Tuning a minibinder against an Imm8 family immunity protein

The surface this binder covers spans helices, a strand and adjoining loops on an Imm8 family immunity protein from Hyphomicrobiales. It mixes hydrophobic side chains with charged ones. The binder has 73 residues and faces it with a beta sheet.

Target sequence: MIAEVKSIDLIDHENWAYWPDDVEDFCVAAEAMIGPLGEDGAEIFSFEVCTPKWFSKNRLGLAAFARNIVFVSEYDEQAVKNLVYEIARKADGNSWNEVANKLSRYLRWEFEDYQAPDPSSV

Starting binder sequence: SFKFEILEAFRYDDDDNVKAVFILRVEEGDKIFNIIGYKSDGKISVYVNVKGVDEEEVKEEAKKVIKKYLEEN

The two are predicted to dock like this:
Amino acid sequence: MIAEVKSIDLIDHENWAYWPDDVEDFCVAAEAMIGPLGEDGAEIFSFEVCTPKWFSKNRLGLAAFARNIVFVSEYDEQAVKNLVYEIARKADGNSWNEVANKLSRYLRWEFEDYQAPDPSSV
Amino acid sequence: SFKFEILEAFRYDDDDNVKAVFILRVEEGDKIFNIIGYKSDGKISVYVNVKGVDEEEVKEEAKKVIKKYLEEN
């Protein structure tokens, strides 16, 4: 089973109608619709697009995680899309849940919390 | 005079280009703070947003730590 990226969009900016005041200092919320190749269905994988400069100023603090962040040195729509395509291209598996779990290493899968079994509770 | 610890190293390789993000903990005397390193297009950049430190020295030492990590991993 192979992942297909159906769309990549900014959450609050239709058709990527967004330009930061400083191309090296921004953070914007995004989502990718990713599903099985050859099928119409897709699931939501969310992330933020940030520059390291912005992250250092606004998130790094005393404790920080860079989970579900696509880093770019400056604002570049195509660079963001290319990285998401590369992540999806490498996420193959025997089932959709296997593929989605591989994607969740980089992106926040909408069902991540629902489908994570706890072996100690079985 | 600096003690560095890599707290996170997140690497996402494109076929011929390594992209990576590093969160480092830095200790200098009684100061403890975090910095971010970013590798893309063959260049390592370090971002320091902490007052009262020698930013240039921290950046240069951090780059050495990141380079060594990448050589070993």
């Amino acid at each position: 089973m192979i992942a297909e990226v159906k769309s990549i969009d900014l959450i609050d900016h239709e058709n990527w109608a967004y330009w930061p005041d400083d191309v090296e200092d921004f953070c914007v919320a995004a989502e990718a619709m990713i599903g099985p190749l050859g099928e119409d269905g897709a699931e939501i994988f969310s992330f933020e697009v940030c520059t390291p400069k912005w992250f250092s100023k606004n998130r790094l603090g005393l404790a920080a995680f860079a989970r579900n962040i696509v880093f770019v040195s400056e604002y570049d729509e195509q660079a963001v899309k290319n990285l998401v395509y590369e992540i999806a291209r490498k996420a193959d598996g025997n089932s959709w849940n296997e593929v989605a779990n591989k994607l969740s290493r980089y992106l926040r899968w909408e069902f991540e919390d629902y489908q994570a079994p706890d072996p100690s509770s079985v | 005079s600096f003690k560095f610890e890599i707290l996170e190293a997140f690497r996402y390789d494109d076929d011929d280009n390594v992209k990576a993000v590093f969160i480092l903990r830095v200790e200098e005397g009684d100061k403890i703070f975090n910095i971010i390193g970013y590798k893309s297009d063959g260049k390592i950049s370090v971002y320091v947003n902490v007052k009262g430190v020698d930013e240039e020295e921290v950046k240069e030492e951090a780059k050495k730590v990141i380079k060594k990590y990448l050589e070993e991993n």

All structures and binding effects here are computed, not measured. Each mutant is made from the parent sequence, the best design so far, and mutations are always in the binder.

Q: Does the E8Q mutant gain or lose affinity for the target?

A: It loses predicted affinity, so E8 stays. This glutamate, on the binder's first strand, rests against target F65. Glutamine removes the charge, keeps that contact and hydrogen-bonds to the backbone of target A64, while binder Y12 gains a hydrogen bond to target E86. These added contacts do not explain the loss.

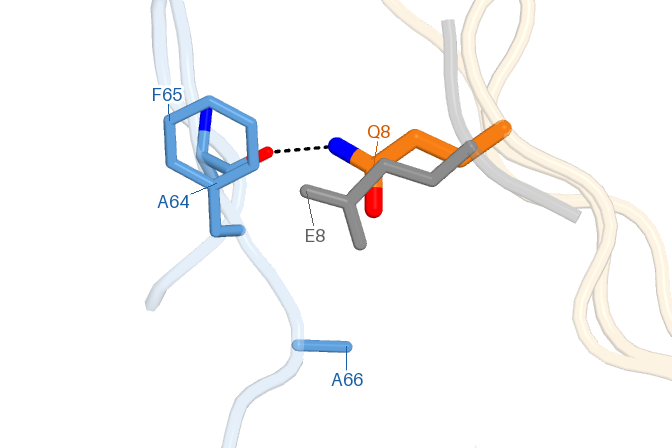
E8Q beside target A64, F65 and A66, with the old side chain gray, the new one orange and target residues blue. Throughout, dashed lines are the polar contacts of just the one model drawn; some don't hold up in repeat predictions, and the text doesn't count them.

Q: How do I35L and N49P together affect binding?

A: Very unfavourably: predicted binding suffers badly, and both are dropped. In the parent sequence, third-strand I35 only grazes target L60, and loop residue N49 lies against target K57. The mutant cannot be placed reliably on the target. Proline may distort the loop, but neither mutation is tested alone.

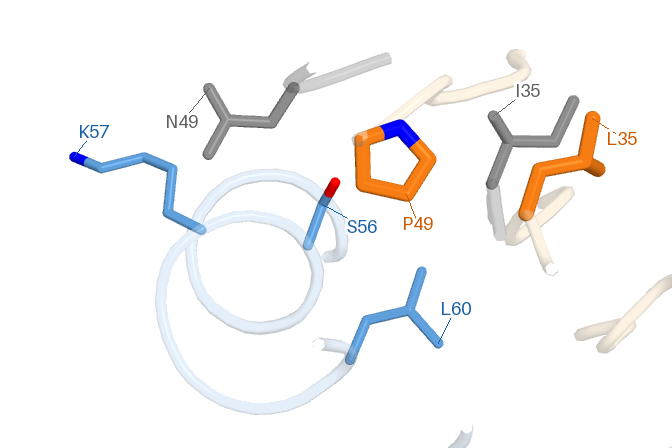
N49P and I35L near target S56, K57 and L60.

Q: I need a binder at least as good as the parent sequence. Does E8I clear that bar?

A: No, it is predicted to fall far short. No dependable complex emerges to show how isoleucine meets target F65. Since glutamine also loses here, the charge of binder E8 may matter.

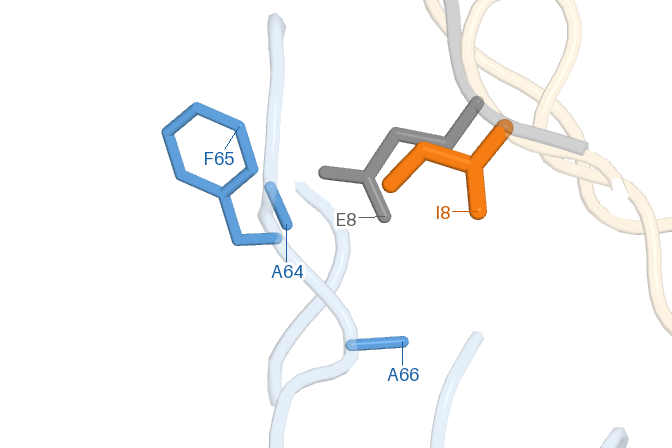
E8I with target A64, F65 and A66.

Q: Is affinity gained or lost with V21L and I35M?

A: Predicted affinity falls sharply, and the parent sequence stands. Binder V21, on the second strand, sits against target F71, while binder I35 is peripheral. Both mutations replace beta-branched residues, which suit strands, with longer ones. Crowding or a less stable sheet could be responsible, but the modelled complex is too uncertain to tell.

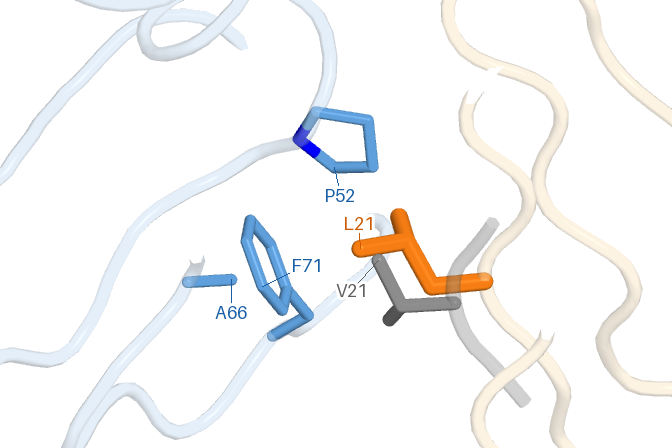
V21L among target P52, A66 and F71.

Q: What is the effect of combining R11E, Y38S and N49R?

A: Modelled binding is far poorer, and none is kept. Binder R11 brushes target Y106, and binder N49 meets target K57. Third-strand Y38 does more, covering target P52, F71, V72 and S73 and hydrogen-bonding to the F71 backbone. Serine probably cannot fill that space, though the mutant has no trustworthy placement and the causes cannot be separated.

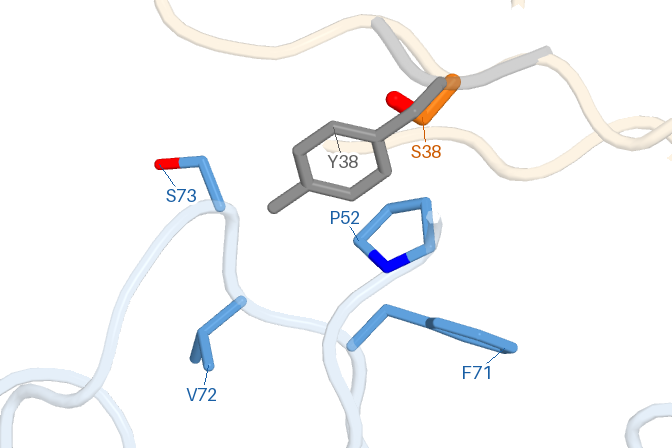
Y38S laid onto the parent's pose, by target P52, F71, V72 and S73.

Q: Does the mutant with V21Y and Y38E at least match the parent sequence?

A: No, the prediction puts it far below, with no clear binding position. Both original residues touch target F71. Added bulk at one position and a charge at the other plausibly spoil this largely hydrophobic patch.

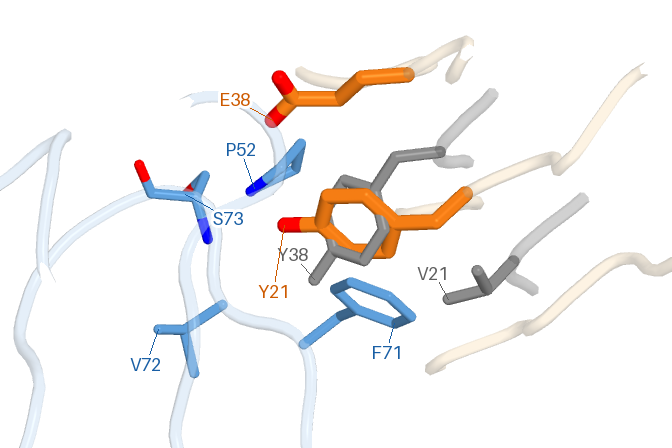
Y38E and V21Y with target P52, F71, V72 and S73.

Q: Does F10Q raise or lower affinity?

A: It raises predicted affinity, and this mutant becomes the parent sequence. First-strand F10 leans on target Y106, whereas glutamine hydrogen-bonds to the backbone of target A66. An amide may suit this spot because it can pair with exposed backbone, as a phenyl ring cannot. The gain comes although binder Y38 loses its hydrogen bond to target F71.

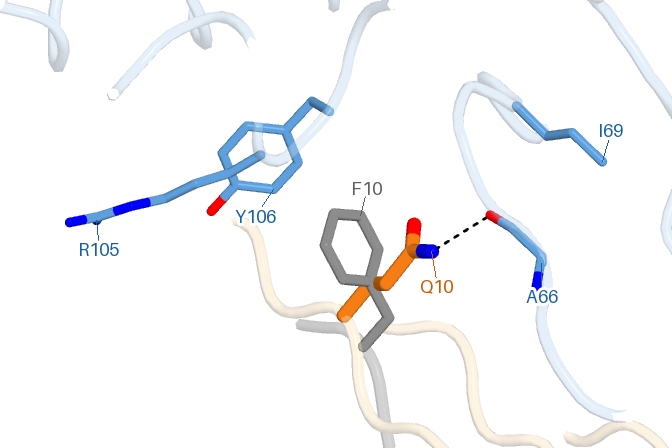
F10Q amid target A66, I69, R105 and Y106.

Q: How would you characterise Y12L, N34W and Y38W together?

A: Strongly unfavourable for computed binding, so they are discarded. In the parent sequence, Y12 now contacts target Y106, third-strand N34 meets target L60, and Y38 still covers the patch around target F71. Two tryptophans may be too bulky, but no credible complex is available to check.

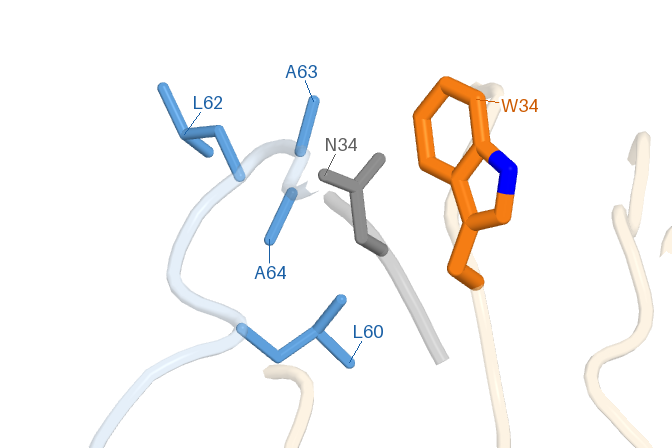
N34W near target L60, L62, A63 and A64.

Q: Do I36V, Y38H and N49Y give a binder as good as the parent sequence?

A: No, it is predicted to be much worse, and its placement is unresolved. Third-strand I36 nestles among target P52, F55, S56, L60 and F71. Valine there and histidine at binder position 38 offer less hydrophobic surface, which may loosen the fit. Tyrosine in the loop by target K57 could also contribute.

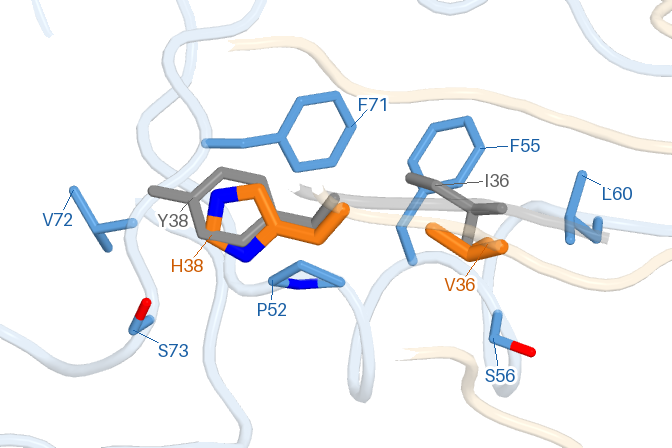
I36V and Y38H with target P52, F55, S56, L60, F71, V72 and S73.

Q: Does the D13K mutant gain or lose affinity?

A: It loses predicted affinity, so D13 remains. This loop residue hydrogen-bonds to target K90 through its own backbone. Lysine keeps that bond, and binder Y38 regains its bond to target F71. The loss may instead reflect a positive charge placed near the target's lysine.

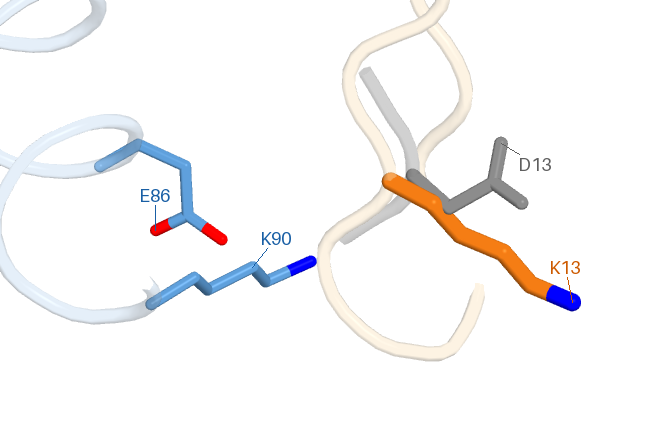
D13K beside target E86 and K90.

Q: What do D13P and I35N do to binding?

A: Predicted binding suffers severely, and neither is retained. Proline constrains the loop backbone that bonds to target K90, and asparagine puts a polar, weaker strand former near target L60. Either could hurt, but the new contacts cannot be read with confidence.

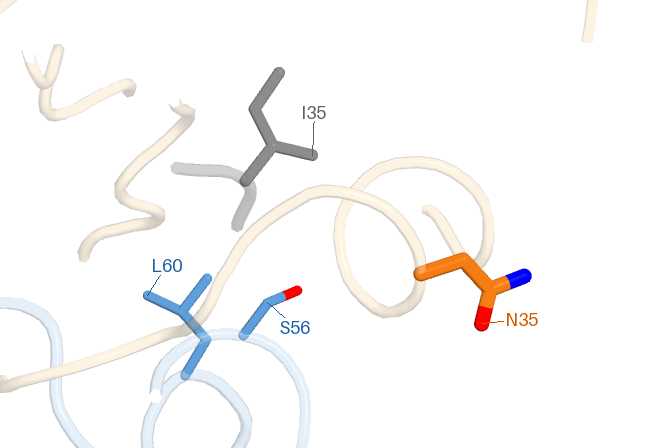
I35N overlaid on the parent's pose, near target S56 and L60.

Q: Is I35V at least as good as the parent sequence?

A: It roughly matches it in predicted binding, and I35 is kept. Both side chains merely skim target L60, and both are hydrophobic and beta-branched, which probably makes the swap harmless.

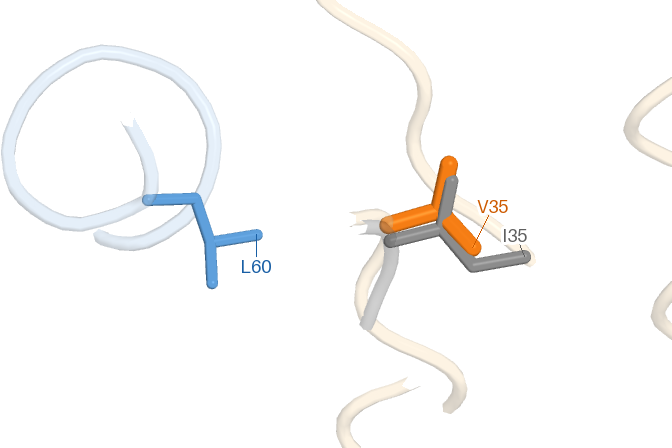
I35V next to target L60.

Q: Does affinity rise or fall with L7W, D14Y and I23D?

A: It is computed to fall steeply, leaving no convincing complex, and the parent sequence stays. Binder L7 hardly reaches target F65, and binder D14 sits near target E86. Second-strand I23 lies against target F55, L60, F65 and A66. Burying aspartate among those nonpolar residues is a likely cost, though it is not isolated.

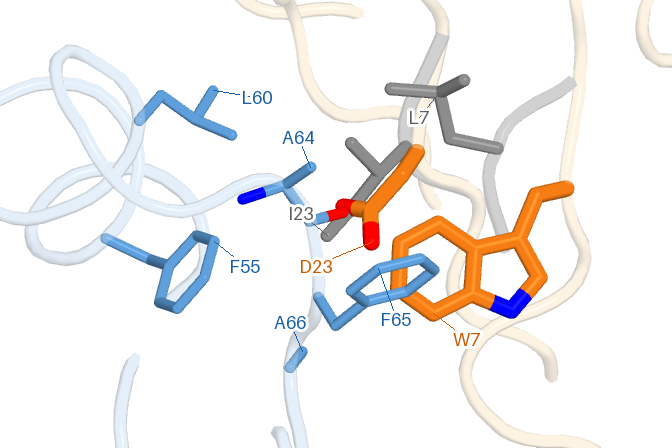
I23D and L7W laid onto the parent's pose, with target F55, L60, A64, F65 and A66.

Q: How does binding respond to Y12V, D14V and K19R?

A: Favourably: predicted binding improves, and all three are carried forward. Where binder Y12 touches target Y106, valine also reaches target L83 and I87. In the loop, D14V removes a negative charge near target E86 and adds contact with target L83. On the second strand, arginine keeps lysine's contact with L83 while also touching target F71 and hydrogen-bonding to its backbone. Better packing, less repulsion and the new bond may each help.

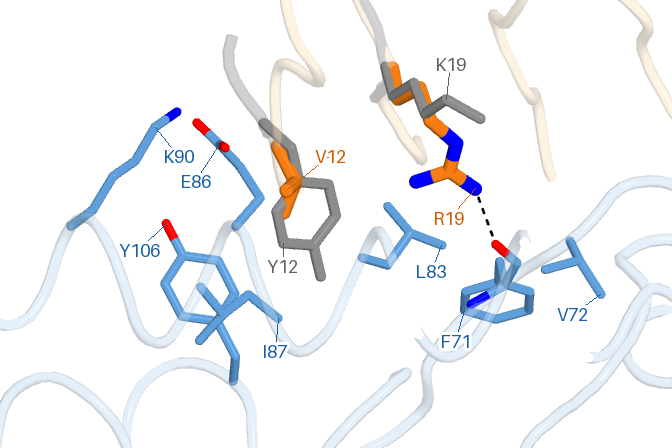
Y12V and K19R with target F71, V72, L83, E86, I87, K90 and Y106.

Q: Does the mutant with L7K and S40D clear the bar set by this parent sequence?

A: Yes, it is predicted to surpass it, and both are adopted. Neither position, on the first and third strands, holds a lasting target contact before or after. Elsewhere, binder Q10 moves its hydrogen bond from the backbone of target A66 to that of I69 and settles against target Y106, while binder E8 loses its hold on A66. The benefit seems indirect, and its source is unclear.

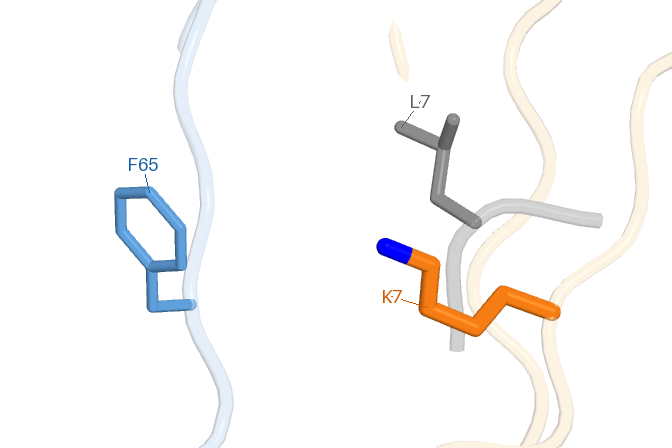
L7K near target F65.

Q: Is affinity gained or lost with V12T, D13K and R19I?

A: Predicted affinity is lost, and the parent sequence is unchanged. The more polar T12 keeps target L83 and E86 but loses I87 and Y106. Binder K13 lacks the bond to target K90, and I19 gives up the bond to target F71 and scarcely reaches L83. Binder Q10 and R11 also lose contacts with target Y106. This thinner interface plausibly explains the drop, and D13K is already unfavourable alone in an earlier parent.

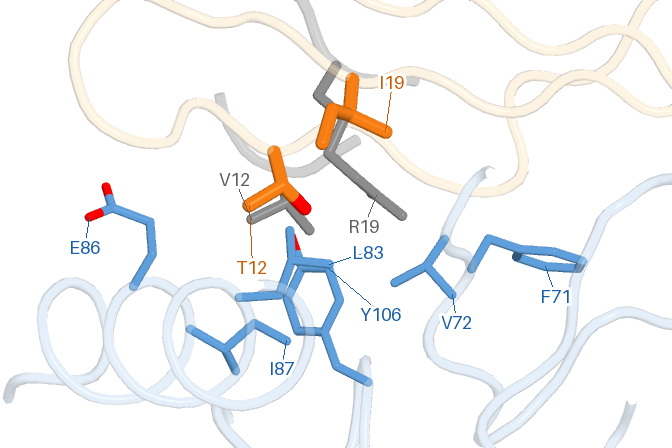
V12T and R19I with target F71, V72, L83, E86, I87 and Y106.

The best design carries L7K, F10Q, Y12V, D14V, K19R and S40D. It is predicted to bind far better than the start, with a confidently modelled interface.

Final binder sequence: SFKFEIKEAQRVDVDDNVRAVFILRVEEGDKIFNIIGYKDDGKISVYVNVKGVDEEEVKEEAKKVIKKYLEEN

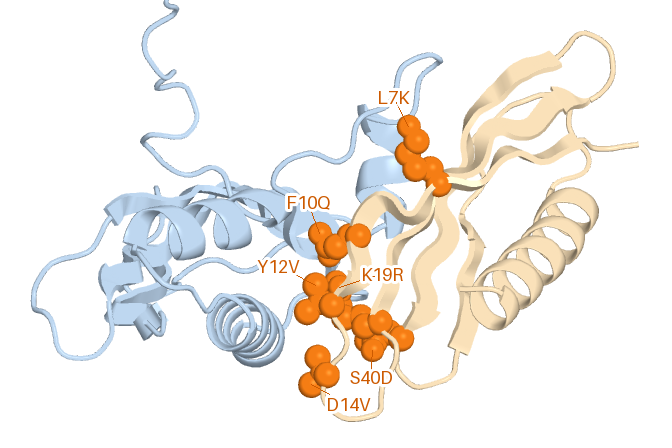
The whole final complex, with the target pale blue, the binder pale orange and side chains that differ from the start as orange spheres.

Q: What does this target want from a binder?

A: The predictions favour a hydrophobic centre, with binder V21, I36 and Y38 gathered around target F71, and a compact nonpolar residue at binder position 12 against target L83, I87 and Y106. They also favour polar side chains that reach target backbone: Q10 to I69, R19 to F71, and N34 to G61 and L62. The binder's own backbone at R11 and D13 bonds to target Y106 and K90, while its Y47 and N49 cover target P52, K53 and K57.

The predictions disfavour glutamine or isoleucine at binder position 8 and lysine at 13. Less certainly, because these mutations come in groups, they argue against replacing Y38, enlarging V21, shrinking I36, charging I23 or putting proline in the contacting loops.